Changing a minibinder against a SAM-dependent DNA methyltransferase

The target is a SAM-dependent DNA methyltransferase from Pseudomonadota.

Target sequence: MSQSELSNLIWSVADLLRGDYRQSEYGRVILAFTVLRRLDCVLAPTKSAVLEVKDKMAAQDLNPDAFMRRASGTSFYNGSTLDLGRIIGDQDNIGSNLLAYIDAFSPEVRDICLRYFSSP

Starting binder: SDEFDEFYRPMAELDREALAEPGVDPSKVRVDVLRDLLAGLKNAKVFLSAIGTLTPEGRDRIDAAIARLERMLAAQ

Computed backbone of the complex, before any changes:
Amino acid sequence: MSQSELSNLIWSVADLLRGDYRQSEYGRVILAFTVLRRLDCVLAPTKSAVLEVKDKMAAQDLNPDAFMRRASGTSFYNGSTLDLGRIIGDQDNIGSNLLAYIDAFSPEVRDICLRYFSSP
Amino acid sequence: SDEFDEFYRPMAELDREALAEPGVDPSKVRVDVLRDLLAGLKNAKVFLSAIGTLTPEGRDRIDAAIARLERMLAAQ
């Protein structure tokens, strides 16, 4: 499957949902969680290593950004002990846990997520 | 949709790299993407319900989208 075919699949789901939720309240949340699910899954295999290096650099009072990025094996990371499974499973705290999870993304992904969730 | 494109960009870069890997099975990549989208849709449903904003009509529409994705996965 080409990147174009993958993008078309995602947009076809988004367009279906967008048409059903023209005012964008549900549609934006639904799209956000589809992307967050994929990000969470990509990060999972290296998450332990990322958290270890975060703790190590913090104990040395060093900026962990570059080390966490290297440990994740991707261009981004998440430094939270939370994953989506824990967030969804703790429904009483779901809002605060989701915010904490988003806040723990590397800066570029965090800023994109915060901007997306705060849009009208 | 420019906001969504920017939101998706980290994943788009990884998907492009994954599809470029030698020996990758494109049909497996498609199935993995569909499963992730389905899980994301289910998670959104739980979230909306937990914060008290999911109407019966909204639930029915989300359930229809879930059923559509499940049919797409079954066709793989």

All structures and binding outcomes here are computed predictions, and none has been measured in an experiment.

Round 1 makes A50->K in the binder's second helix, where alanine rests against target Q91 and I94. The variant comes out behind in the prediction. Lysine keeps both neighbours and forms a salt bridge to target D92, but elsewhere binder D36 loses its bridge to target R37. The new charge pair may not repay the cost of confining a long, flexible side chain.

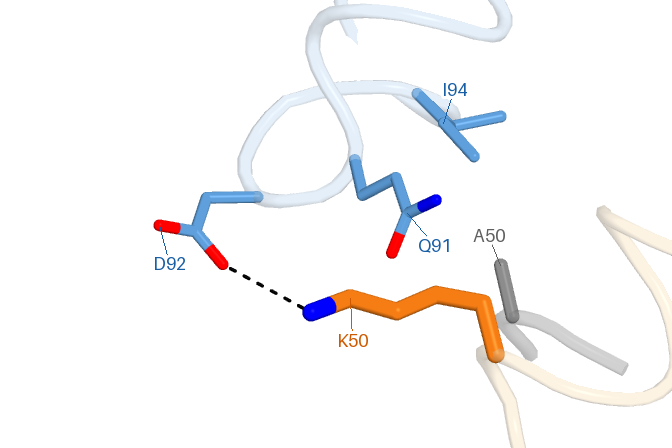
A50->K with target Q91, D92 and I94, showing the old side chain in gray, the new one in orange and target residues in blue. Here and below, any dashes link polar atoms that lie close in one sampled model; the discussion ignores those that don't recur across predictions.

Round 2 tries F47->Y in the same helix, where phenylalanine sits among target V29, F33, I94 and L98. This comes out ahead in the prediction and becomes the parent sequence, on which further changes are made. Tyrosine retains that hydrophobic cluster and also reaches target F117, so a slightly longer aromatic side chain probably fills the site better.

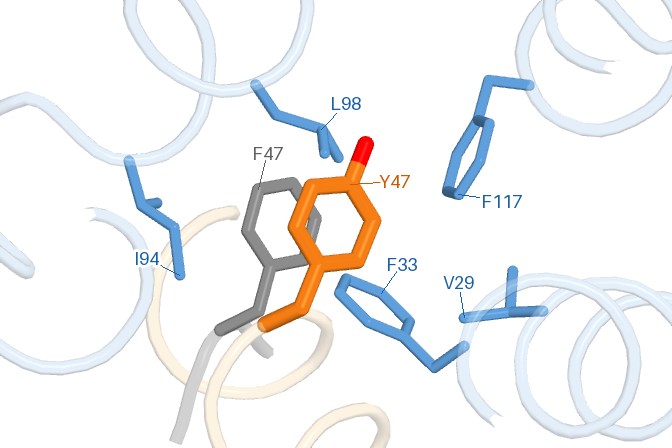
F47->Y among target V29, F33, I94, L98 and F117.

Round 3 applies A50->K to the new parent sequence, whose alanine only grazes target Q91 and I94. Again the prediction puts it behind. Lysine packs against both and pairs with target D92, this time with no contacts lost elsewhere. That suggests the penalty belongs to lysine itself, perhaps from partly burying its charge.

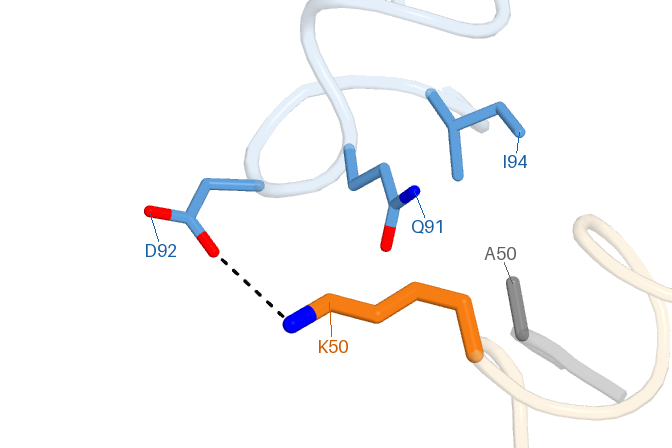
A50->K beside target Q91, D92 and I94.

Round 4 makes Y47->N, replacing the ring that contacts target V29, F33, I94, L98 and F117. The variant falls far behind in the prediction. It cannot be placed reliably on the target, so there are no new contacts to read. Small, polar asparagine probably leaves the hydrophobic site unfilled, which points to this ring as an anchor.

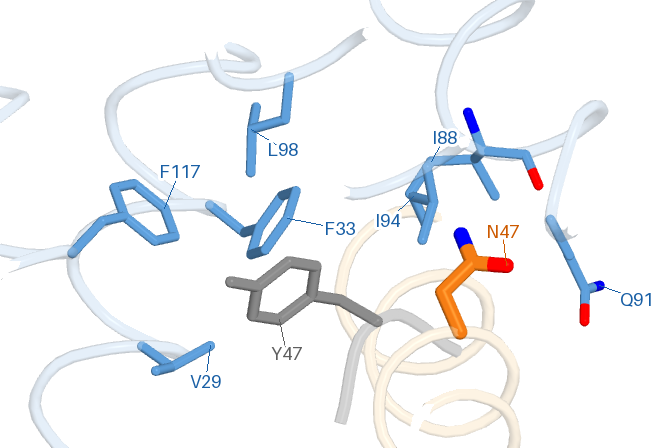
Y47->N laid onto the earlier design's pose, with target V29, F33, I94, L98 and F117.

Round 5 tests R61->K in the binder's third helix. Arginine touches target L16 and Q23 and hydrogen bonds to the L16 backbone. The two versions come out about level in the prediction, and arginine stays. Lysine instead pairs with target D20 and leans on Y21, apparently trading one set of contacts for another of similar value.

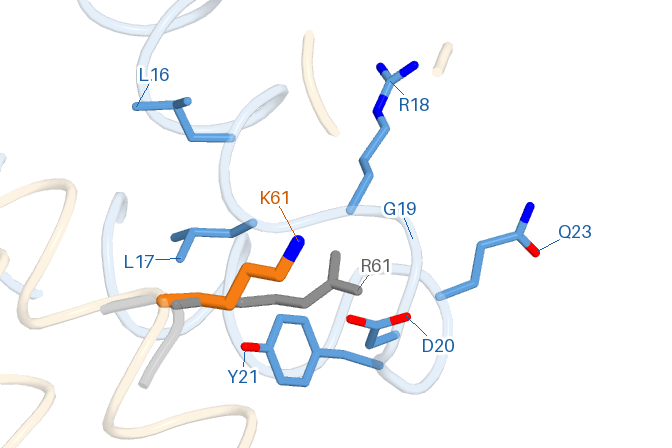
R61->K near target L16, D20, Y21 and Q23.

Round 6 makes L54->M in the loop between the binder's second and third helices, where leucine lies against target Y26. Methionine comes out behind in the prediction. It only brushes Y26, and its flexible, unbranched chain may support the loop less well, though that is a guess.

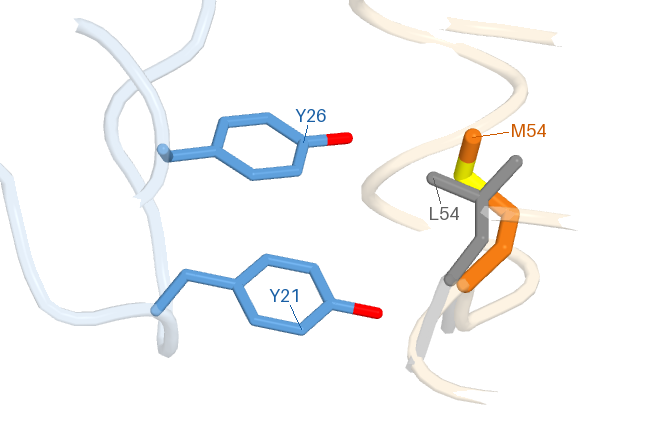
L54->M with target Y21 and Y26.

Round 7 tries D36->E in the second helix, where aspartate forms salt bridges with target R37 and R38. The prediction places the change behind the parent sequence. Glutamate still pairs with R37 and touches R38, but the bridge to R38 is gone. With the charge unchanged, the likely cause is geometry: the shorter acid seems better placed to engage both arginines.

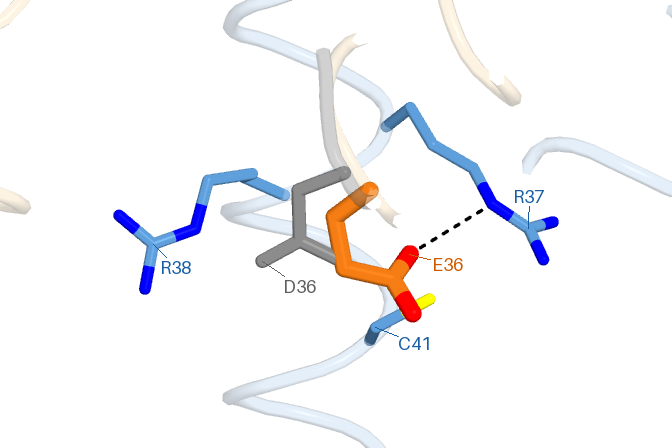
D36->E beside target R37, R38 and C41.

Round 8 makes D15->Y in the binder's first helix, where aspartate lies against target R38 and forms a salt bridge with it. This comes out far ahead in the prediction and is carried forward. Tyrosine gives up the bridge but contacts target I10, T34 and V35 as well as R38. Binder Y8 also gains contact with target R28 and Y116, including a hydrogen bond to the R28 backbone. Covering this largely nonpolar patch seems worth more than the charge pair, and a reseating of the helix may contribute.

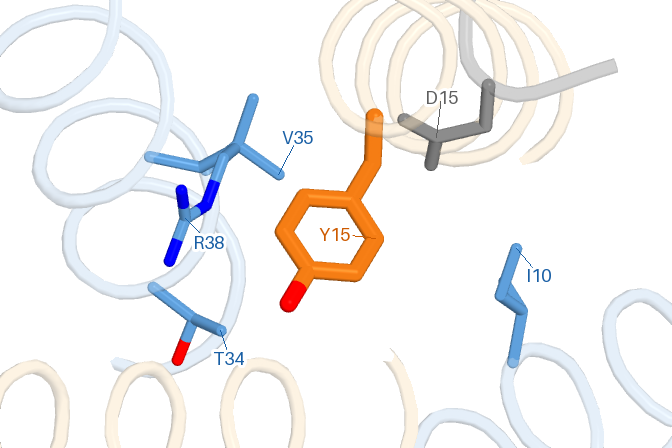
D15->Y with the old binder laid onto the new pose, beside target I10, T34, V35 and R38.

Round 9 tests F4->A near the start of the first helix, where the ring makes only glancing contact with target A14 and R18. The prediction is roughly a tie, so F4 remains. Alanine touches R18, while binder Y8 loses its contacts with target R28 and Y116. Neither the ring nor those Y8 contacts appear essential in this background.

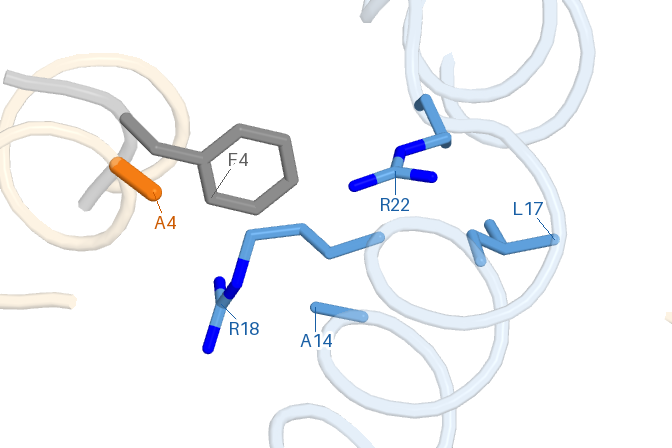
F4->A near target A14, L17, R18 and R22.

Round 10 reverses a charge in the first helix with R16->E, where arginine rests on target L6. It comes out even in the prediction and is not kept. Glutamate holds on to L6, adds target I10 and hydrogen bonds to Q3. These neighbours are uncharged, which may be why either sign is acceptable.

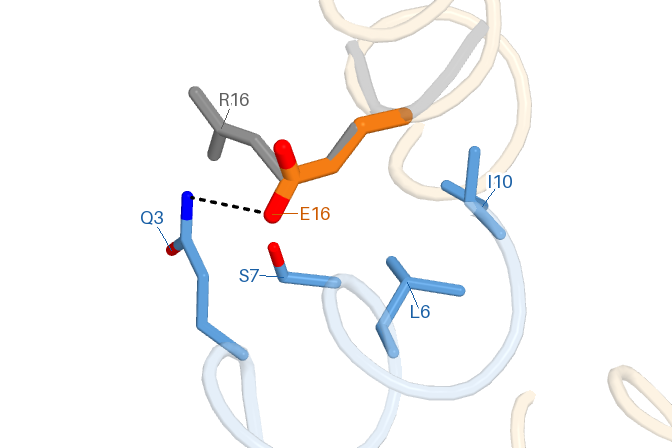
R16->E with target Q3, L6, S7 and I10.

Round 11 makes L19->V toward the end of that helix, where leucine touches target R38. The prediction hardly separates them, and leucine stays. Valine also reaches R38, so the smaller hydrophobic side chain seems to do the same job.

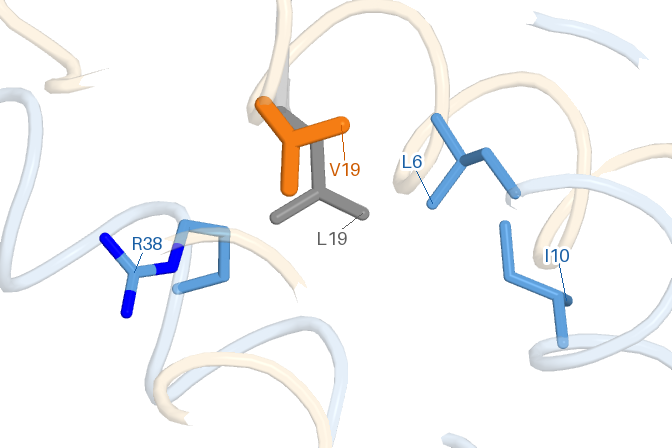
L19->V near target L6, I10 and R38.

Round 12 tries L54->I, at the loop leucine that contacts target Y26. Isoleucine comes out level in the prediction, leaving the parent sequence unchanged. It only skims Y26, just as methionine did, so weaker contact there cannot by itself explain round 6. A branched side chain may suit the loop, but the contacts do not settle this.

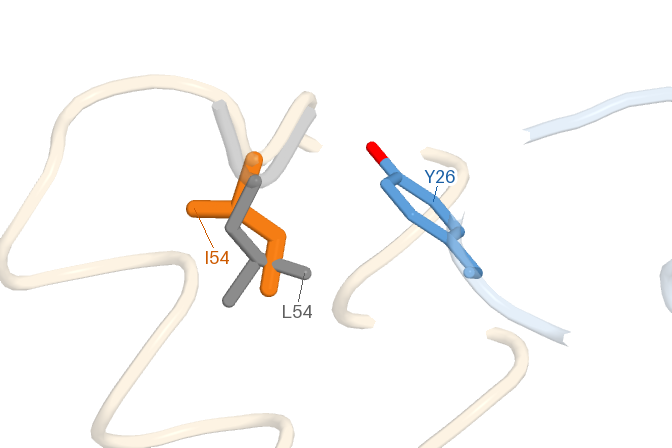
L54->I beside target Y26.

Round 13 makes L37->A in the second helix, where leucine presses against target V13 and T34. The change comes out ahead in the prediction and joins the parent sequence. Alanine touches target L17 instead, while binder V33 gains target V13, binder L41 gains target L17 and binder F4 gains target L31. Removing bulk plausibly lets the surrounding side chains settle closer to the target.

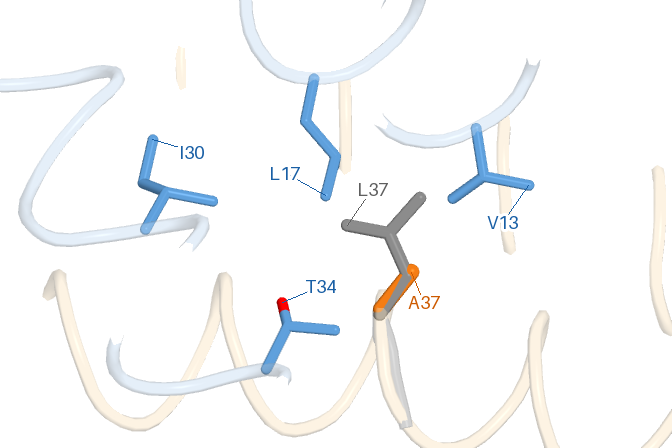
L37->A among target V13, L17, I30 and T34.

Round 14 tests A39->W in the same helix, where alanine contacts target R37. The result is about even in the prediction, and alanine is retained. Tryptophan spreads across target F33, R37, L84 and I88, while binder F7 and A18 lose contact with target R28 and R38, respectively. Those losses may offset the extra coverage.

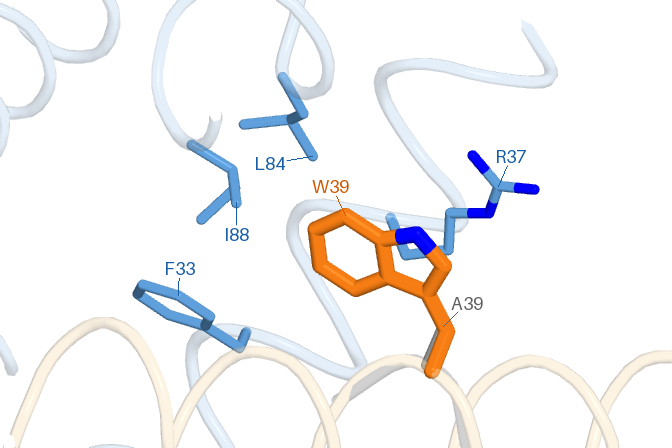
A39->W with target F33, R37, L84 and I88.

Round 15 makes L48->F late in the second helix, where leucine sits against target Y26 and V29. Neither version leads in the prediction, so the change is dropped. Phenylalanine keeps the same partners, although binder T55 loses a hydrogen bond to target Y26, among other small losses. The site seems to tolerate a ring without rewarding it.

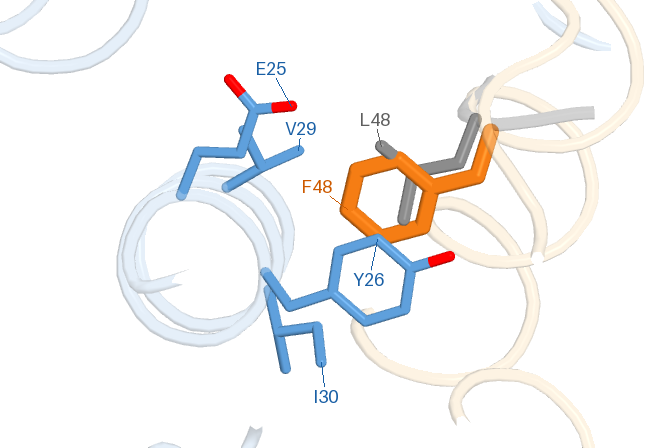
L48->F near target E25, Y26, V29 and I30.

Round 16 tries L48->M at that same leucine beside target Y26 and V29. It too comes out level in the prediction and is not adopted. Methionine preserves both contacts, while binder R61 loses a hydrogen bond to the backbone of target D20. Hydrophobic character probably matters more here than exact shape.

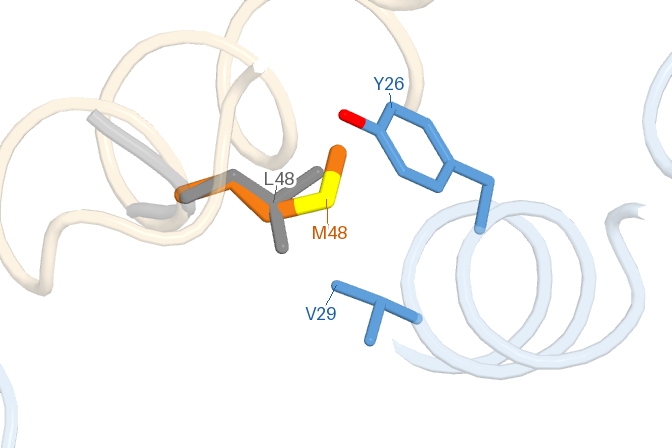
L48->M beside target Y26 and V29.

The best design carries F47->Y, D15->Y and L37->A. It comes out far ahead of the start in the prediction, with a confidently modelled interface.

Final sequence: SDEFDEFYRPMAELYREALAEPGVDPSKVRVDVLRDALAGLKNAKVYLSAIGTLTPEGRDRIDAAIARLERMLAAQ

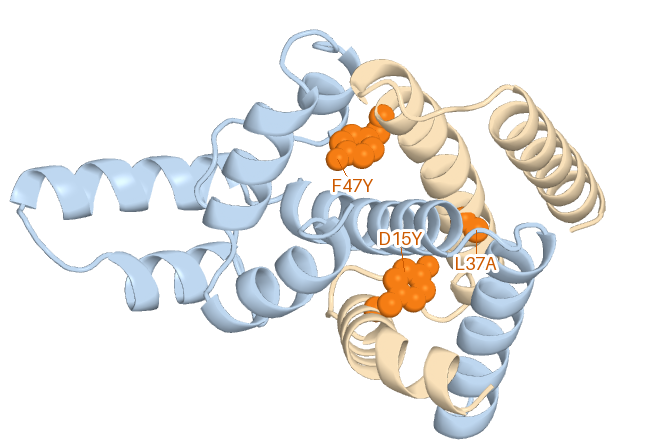
The final complex, with the target in pale blue, the binder in pale orange and the side chains changed by D15->Y, L37->A and F47->Y as orange spheres.

For this target, the predictions favor an aromatic anchor on each of the binder's first two helices: tyrosine at 15 against target I10, V35 and R38, and tyrosine at 47 in the hydrophobic site formed by target V29, F33, I94 and L98. Between them, they prefer a small alanine at binder position 37 and a short acid at 36, beside target R37 and R38. Near target Y26, binder position 54 accepts leucine or isoleucine, and 48 accepts leucine, phenylalanine or methionine. The changes tried at binder positions 4, 16, 19, 39 and 61 make little predicted difference. The predictions disfavor asparagine at 47 most strongly, and also lysine at 50, glutamate at 36 and methionine at 54.